Researcher: The target is the Lysozyme inhibitor LprI N-terminal domain-containing protein from Paraburkholderia.

Target sequence: MYFFAIGHRDAILARHVVRMIGVTATVLGTLFAASRPAQAASFPCRYSVSASEKLVCEDPELSLLDDKLAALYSHAKYLAPDIEALEADRISQWSWRQRQCKDKACVINWYIRRIAELNADIQQGQQAQILSLKANLTAQGLFPDAQNAVLELKGVRPPSDTGKQ

Starting minibinder: SRLLRILLRMSEEAAAIVIRQLRQDNGNGEFTEEDFEELIEEVEEVLEETDDPDEREQLRRVLSVLYFVKTGRGV

Predicted starting complex, target first:
Amino acid sequence: MYFFAIGHRDAILARHVVRMIGVTATVLGTLFAASRPAQAASFPCRYSVSASEKLVCEDPELSLLDDKLAALYSHAKYLAPDIEALEADRISQWSWRQRQCKDKACVINWYIRRIAELNADIQQGQQAQILSLKANLTAQGLFPDAQNAVLELKGVRPPSDTGKQ
Amino acid sequence: SRLLRILLRMSEEAAAIVIRQLRQDNGNGEFTEEDFEELIEEVEEVLEETDDPDEREQLRRVLSVLYFVKTGRGV
């Protein structure tokens, strides 16, 4: 039975005092000869625990897939009509990988599927934004030609290349 | 801290849900981004002071969740 966490309650309560100390530490931090630059991996592999986490950290191919997925997720968040649902799905998908993927083949298949799902979410989000903007412009009384001009100026609709998709 | 003790008793999925919800309520002033960063620092400090391998693994698991929520990556 371990009580260290209880002793650290006081460290959280002292955080308000640390705000003032944090300002001075910033000044002192600039005075340290940066003999040890902050090395941030693109993710904190020192805290990996699950088999899938260790595989992603150890394998450059999986690390690159993780970078790609993170970029796609950021894009999907920006476009999402329901960001809370998207984030809940991300947690559910991540939790499944944590529990179920024990080898590289499982992790690769998981990333491939997630990348495809987020690309579909991005396409759906772009379509929803176009429809919402058109509805708003119609309600404001804009004619279709003016609506198209607004869509093009906002970069929501590609100019003159609409036949491509 | 009380929040850390709660997180240690949760599954990874439940802990991620709780932290996400607390961060979303941030606009109401109850759990700020500064509070989130303080939580990470607290767990890192406790980990540094902890010798028991099982307890260290549990603390690393909490940190994995916190960084997962922070960065949008699963590591």
């Amino acid at each position: 039975m371990y009580f260290f966490a209880i002793g650290h309650r006081d460290a959280i309560l002292a955080r308000h005092v640390v705000r003032m100390i944090g300002v001075t530490a910033t000044v002192l931090g600039t005075l340290f000869a940066a003999s040890r630059p902050a090395q941030a991996a693109s993710f904190p592999c020192r805290y990996s625990v699950s088999a899938s986490e260790k595989l992603v950290c150890e394998d450059p191919e999986l690390s690159l897939l993780d970078d790609k997925l993170a970029a796609l997720y950021s894009h999907a968040k920006y476009l999402a009509p329901d960001i809370e649902a998207l984030e809940a799905d991300r947690i559910s998908q991540w939790s499944w990988r944590q529990r179920q993927c024990k080898d590289k083949a499982c992790v690769i298949n998981w990333y491939i599927r997630r990348i495809a799902e987020l690309n579909a979410d991005i396409q759906q989000g772009q379509q929803a934004q176009i429809l919402s903007l058109k509805a708003n412009l119609t309600a404001q009384g804009l004619f279709p030609d003016a609506q198209n001009a607004v869509l093009e100026l906002k970069g929501v609709r590609p100019p003159s290349d609409t036949g491509k998709q | 801290s009380r929040l850390l003790r709660i997180l240690l008793r949760m599954s990874e999925e439940a802990a991620a849900i709780v932290i996400r919800q607390l961060r979303q309520d941030n606009g109401n002033g109850e759990f700020t981004e500064e509070d989130f960063e303080e939580l990470i620092e607290e767990v890192e400090e406790v980990l540094e002071e902890t010798d028991d391998p099982d307890e260290r693994e549990q603390l690393r698991r909490v940190l994995s969740v916190l960084y997962f929520v922070k960065t949008g990556r699963g590591v």

Modeller: Every structure and change in binding here comes from computer predictions, not measurements.

Researcher: What does the binder edit R61V do?

Modeller: It ranks lower than the starting design, our reference. Arg61, in the binder's fourth helix, only grazes target Val49, yet valine leaves no reliable pose. Its poorer fit to a helix may matter.

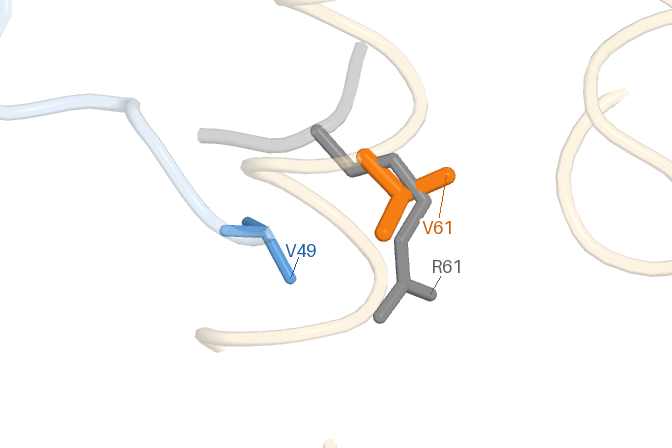
R61V near target Val49, with the old side chain gray, the new one orange and target residues blue. Here and below, any dashes link polar atoms that lie close in one sampled model; the text goes by what most predictions agree on, which may be fewer bonds.

Researcher: And E57P/V69N, in the same helix?

Modeller: Predicted affinity falls sharply. Glu57 rests against target Val49 and Val69 skims target Arg90, but the variant cannot be placed with confidence. Proline may disrupt the helix, though neither edit is isolated.

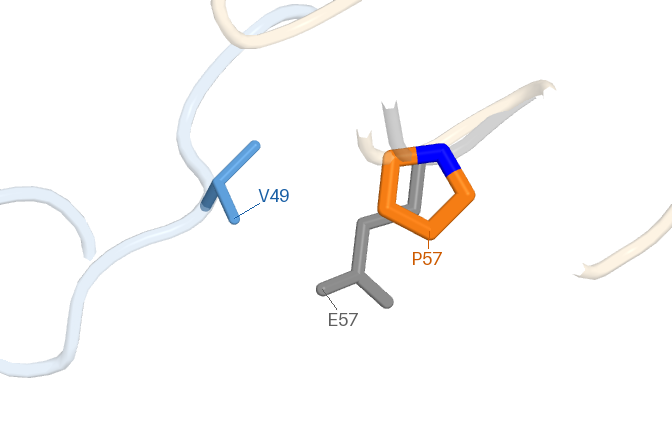
E57P near target Val49, with the variant laid onto the earlier pose.

Researcher: What about S64K?

Modeller: It is predicted to bind much worse. Ser64 hydrogen-bonds to target Glu53. Lysine could in principle pair with that acid, but no dependable pose emerges, perhaps for lack of room.

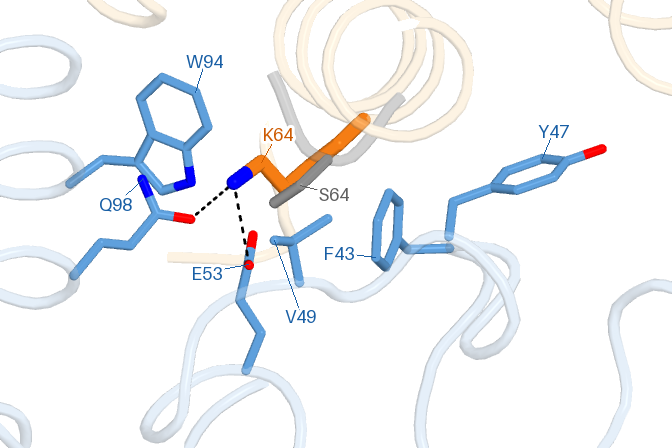
S64K among target Phe43, Tyr47, Glu53 and Trp94.

Researcher: How does F68W fare?

Modeller: It ranks far lower. Phe68 nestles against target Arg90, Ile91 and Trp94, with a backbone hydrogen bond to Arg90. Tryptophan leaves the pose uncertain, suggesting its larger ring does not fit.

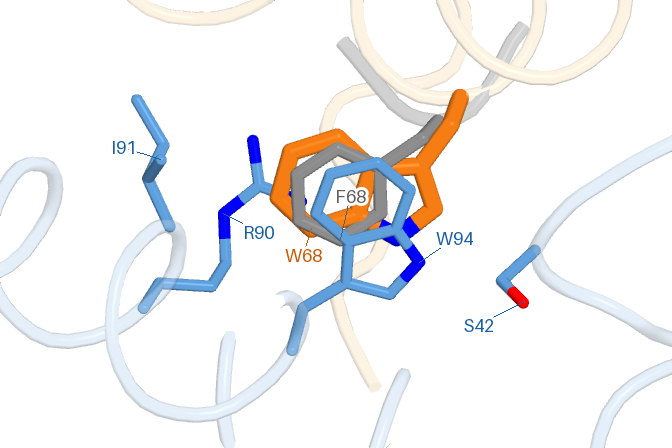
F68W beside target Arg90, Ile91 and Trp94.

Researcher: Back at binder position 64, what about S64D?

Modeller: This edit is computed to be strongly unfavorable, with no trustworthy pose. Aspartate would put a negative charge beside target Glu53. Since both charges fare badly, the site probably suits a small, neutral hydrogen-bond donor.

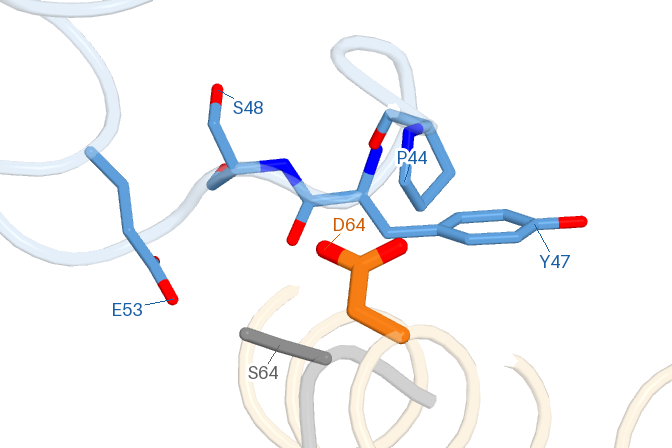
S64D near target Tyr47 and Glu53, with the variant laid onto the earlier pose.

Researcher: What happens with R20S, in the second helix?

Modeller: Predicted affinity rises greatly, and this becomes the reference. Arg20 lies against target Glu87 and Ile91, which serine hardly reaches. The binder shifts: its Thr71 gains a hydrogen bond to the backbone of target Ser42, while its Arg73 loses a salt bridge to target Asp66. Removing bulk may let it settle better.

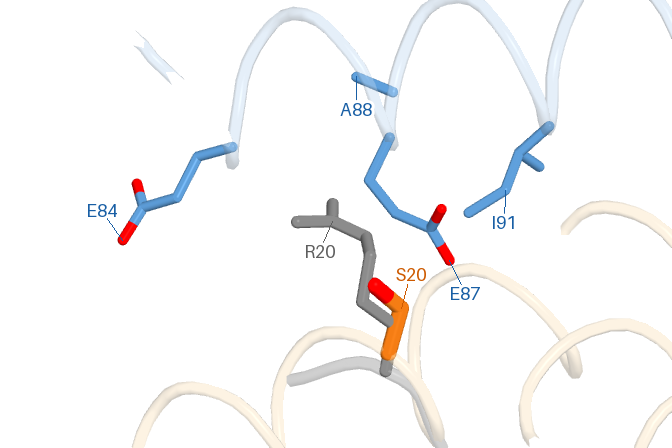
R20S beside target Glu87 and Ile91.

Researcher: Next is I17Y/Q24R.

Modeller: The pair is predicted to bind better and is carried forward. Tyr17, like the isoleucine, only brushes target Ile91, and now also Glu84. Loop residue Arg24 keeps glutamine's contact with target Glu84 and adds a complementary charge. Binder Gln21 gains a hydrogen bond to Glu84, Ser20 meets target Glu87, and Arg73 regains its bridge, though Thr71 loses its bond. Neither edit can take sole credit.

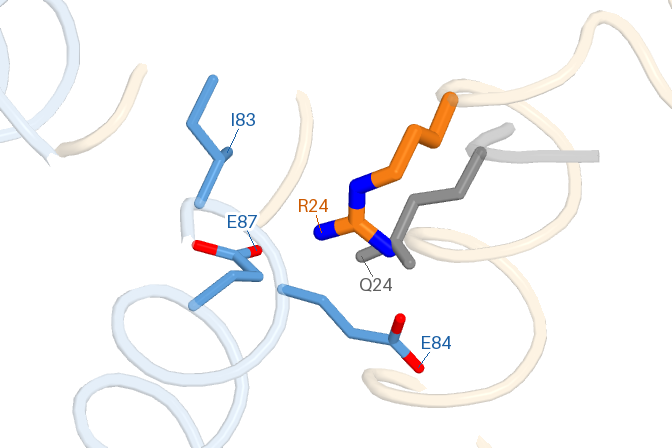
Q24R near target Ile83, Glu84 and Glu87.

Researcher: What does F68S do?

Modeller: It is expected to reduce affinity. Serine keeps the backbone bond to target Arg90, adds another hydrogen bond there and still touches Trp94, but loses the ring's packing against Arg90 and Ile91. The pose moves, costing binder Glu12 and Glu13 their hydrogen bonds to target Gln98 and Ser95. Phenylalanine seems the best-sized filler of those tried.

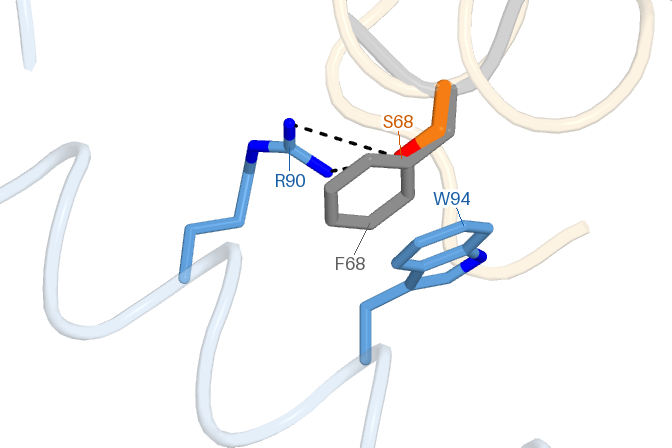
F68S beside target Arg90 and Trp94, with the old binder laid onto the new pose.

Researcher: And E12Q/V65A?

Modeller: That ranks lower. Gln12 removes a like-charge pairing with target Glu53 while still contacting Trp94 and Gln98. Alanine, however, gives up most of Val65's contact with Trp94, and in the shifted pose binder Arg73 loses target Asp66. Lost packing may outweigh the charge relief, but the edits are not separated.

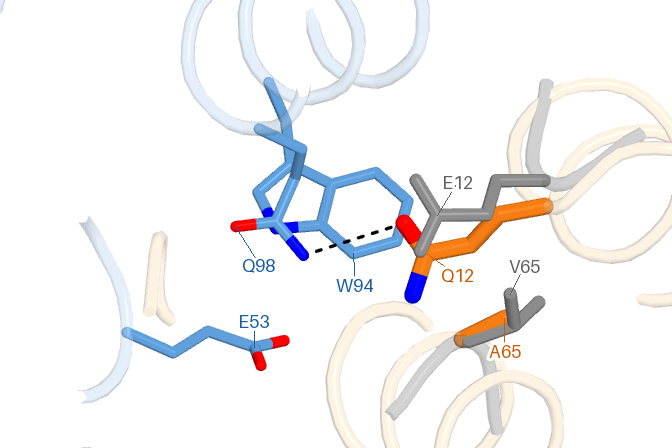
E12Q/V65A near target Glu53, Trp94 and Gln98, with the old binder laid onto the new pose.

Researcher: What about R24I?

Modeller: Predicted affinity falls. Isoleucine still touches target Glu84 but offers no opposite charge. As the binder moves, its Gln21 and Gly72 lose hydrogen bonds to target Glu84 and Arg90. This acidic patch appears to prefer arginine over a hydrophobic side chain.

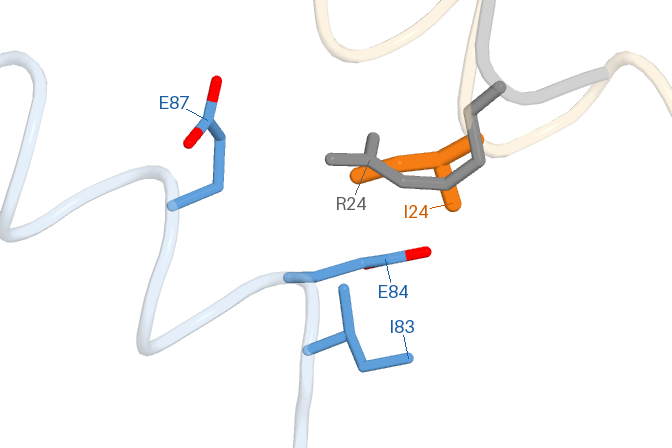
R24I near target Ile83, Glu84 and Glu87.

Researcher: How does G72A do, in the binder's tail?

Modeller: It ranks about level, so the reference stays. Gly72's backbone bond to target Arg90 gives way to a faint contact with Ala41. Binder Arg73 loses links to target Asp66 and Arg90, but Tyr17 gains packing and a backbone hydrogen bond at target Ala88, which may compensate.

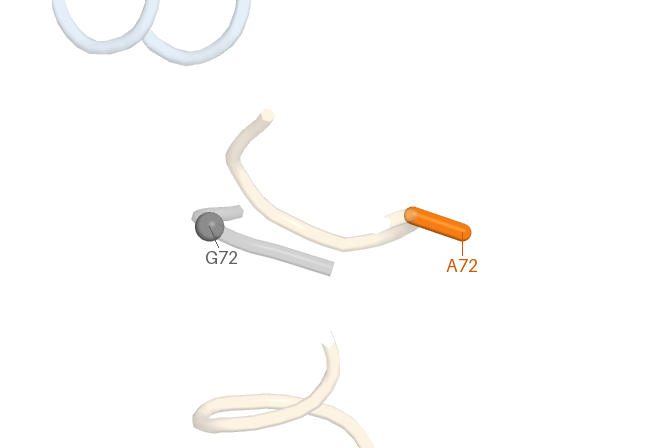
G72A, with the old binder laid onto the new pose and no target residue close enough to draw.

Researcher: And G72L?

Modeller: It is predicted to bind far worse. Leucine loses glycine's bond to target Arg90 and finds no lasting partner. The pose shifts, parting binder Ser20 from target Glu87 and Arg73 from target Asp66. The loop apparently accommodates a methyl group but not this much bulk.

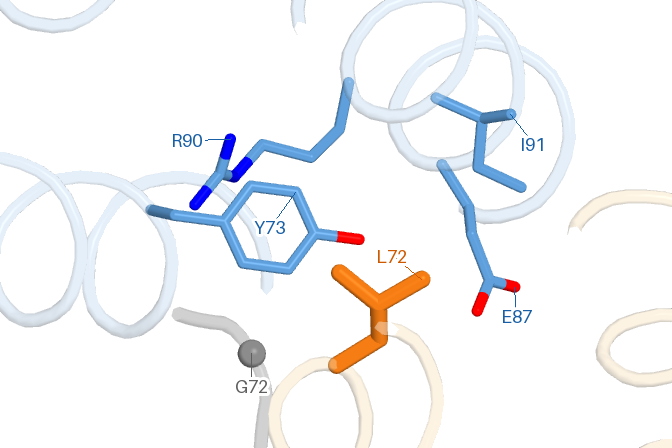
G72L near target Glu87, Arg90 and Ile91, with the old binder laid onto the new pose.

Researcher: What comes of V69H?

Modeller: It is expected to enhance affinity and becomes the reference. Where valine only skims target Arg90, histidine lies against Ile91. Binder Glu12 and Arg60 gain packing with target Gln98 and Val49, while Glu13 and Gln21 lose hydrogen bonds. The added packing plausibly outweighs those losses.

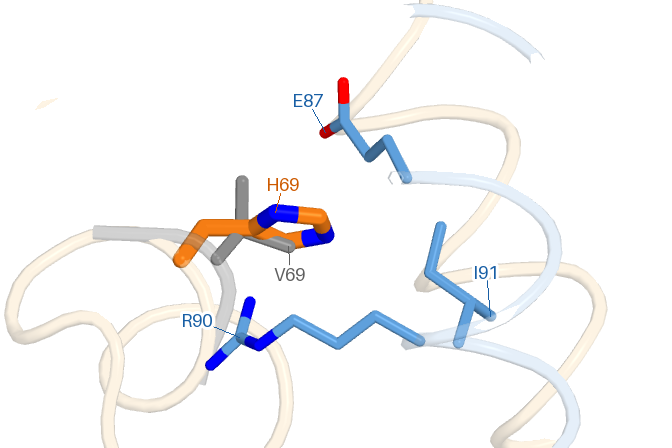
V69H beside target Glu87, Arg90 and Ile91.

Researcher: What about V75Y, at the binder's C-terminus?

Modeller: Predicted affinity drops steeply. Val75 sits against target Phe43, Glu53 and Val56. Tyrosine trades Val56 for Pro44 and shifts the pose. The ring may be too large, though the contacts hardly explain so big a drop.

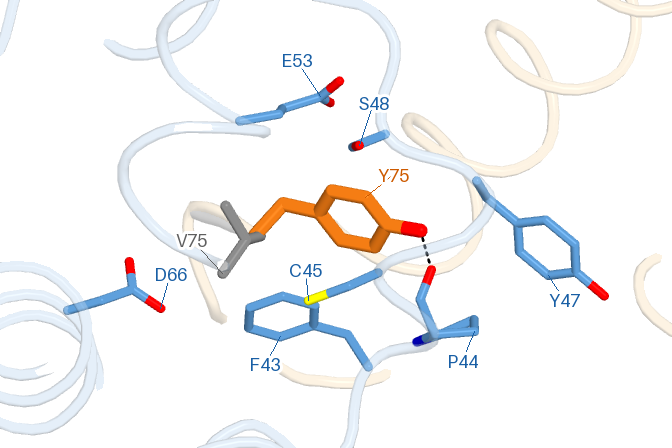
V75Y among target Phe43, Pro44 and Glu53.

Researcher: And L47R, in the third helix?

Modeller: It is computed to be very unfavorable. Arginine touches target Tyr47 as leucine does, but the binder moves: its Glu44 loses packing and a hydrogen bond with Tyr47, and its Glu57 leaves target Val49. A compact hydrophobic neighbor probably suits that ring better.

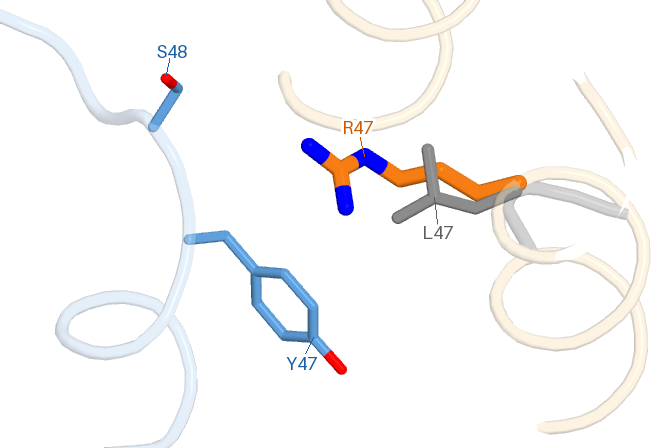
L47R beside target Tyr47 and Ser48, with the old binder laid onto the new pose.

Researcher: What does the E12K/V75F step give?

Modeller: It ranks much lower. Lys12 turns the like-charge pairing with target Glu53 into a salt bridge. Phe75 trades target Phe43 and Val56 for Pro44, Cys57 and a backbone bond to Arg97. Binder Glu44 and Arg60 also lose packing. The tyrosine result casts suspicion on the ring, but lysine's own effect is unknown.

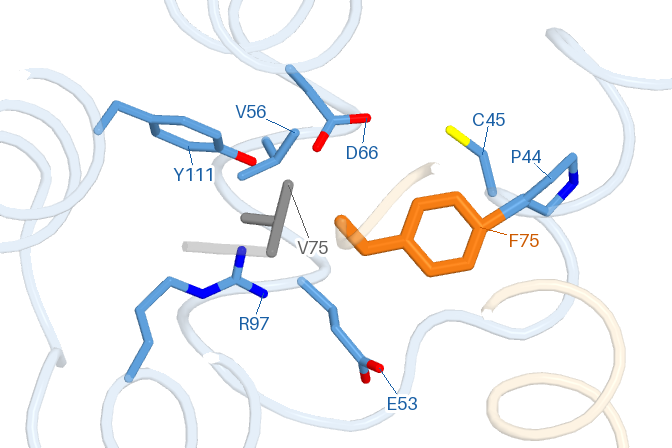
V75F among target Pro44, Glu53, Val56 and Arg97.

Researcher: And L63V/V65S?

Modeller: The pair is predicted to bind far worse, with no credible pose. Leu63 contacts target Tyr47 and Val65 contacts target Trp94. Shrinking both probably strips hydrophobic support from those rings, though either edit could be responsible.

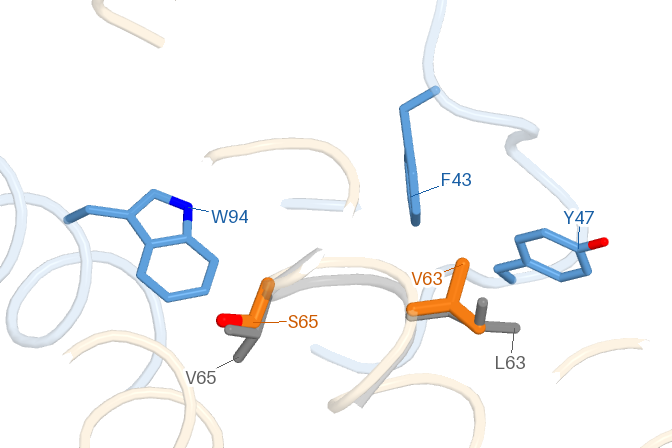
L63V/V65S near target Phe43, Tyr47 and Trp94, with the variant laid onto the earlier pose.

Researcher: Which design is best overall?

Modeller: The one carrying I17Y/R20S/Q24R/V69H, which ranks far above the start and has a confidently predicted interface.

Final sequence: SRLLRILLRMSEEAAAYVISQLRRDNGNGEFTEEDFEELIEEVEEVLEETDDPDEREQLRRVLSVLYFHKTGRGV

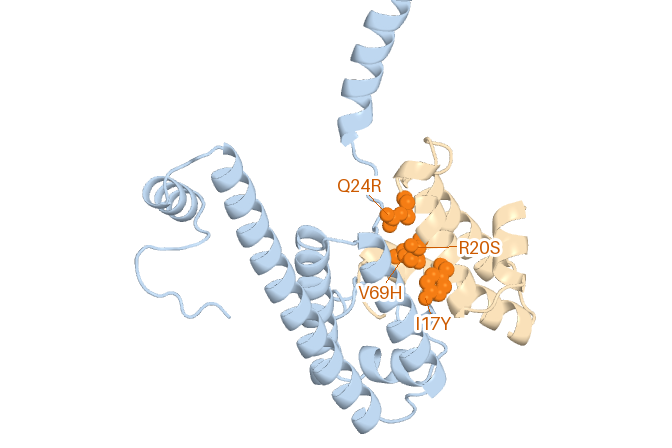
The final complex, with the target pale blue, the binder pale orange and side chains that differ from the start as orange spheres.

Researcher: So what does this target want from a binder?

Modeller: The predictions favor close hydrophobic packing: binder Leu47, Leu63 and Tyr67 around target Tyr47, and Val65 and Phe68 against target Trp94, with Phe68 and His69 covering target Ile91. They favor small residues at binder positions 20 and 64, where serines hydrogen-bond to target Glu87 and Glu53, and arginine at 24 facing target Glu84. The binder's tail does best with glycine or alanine at 72 and valine at 75, while its Arg73 pairs with target Asp67.

They disfavor charge at binder positions 47 and 64, a larger or much smaller side chain at 68, bulk at 72 and aromatic rings at 75. Edits that may weaken the fourth helix also rank poorly, and a new salt bridge or hydrogen bond does not ensure better predicted binding when packing is lost.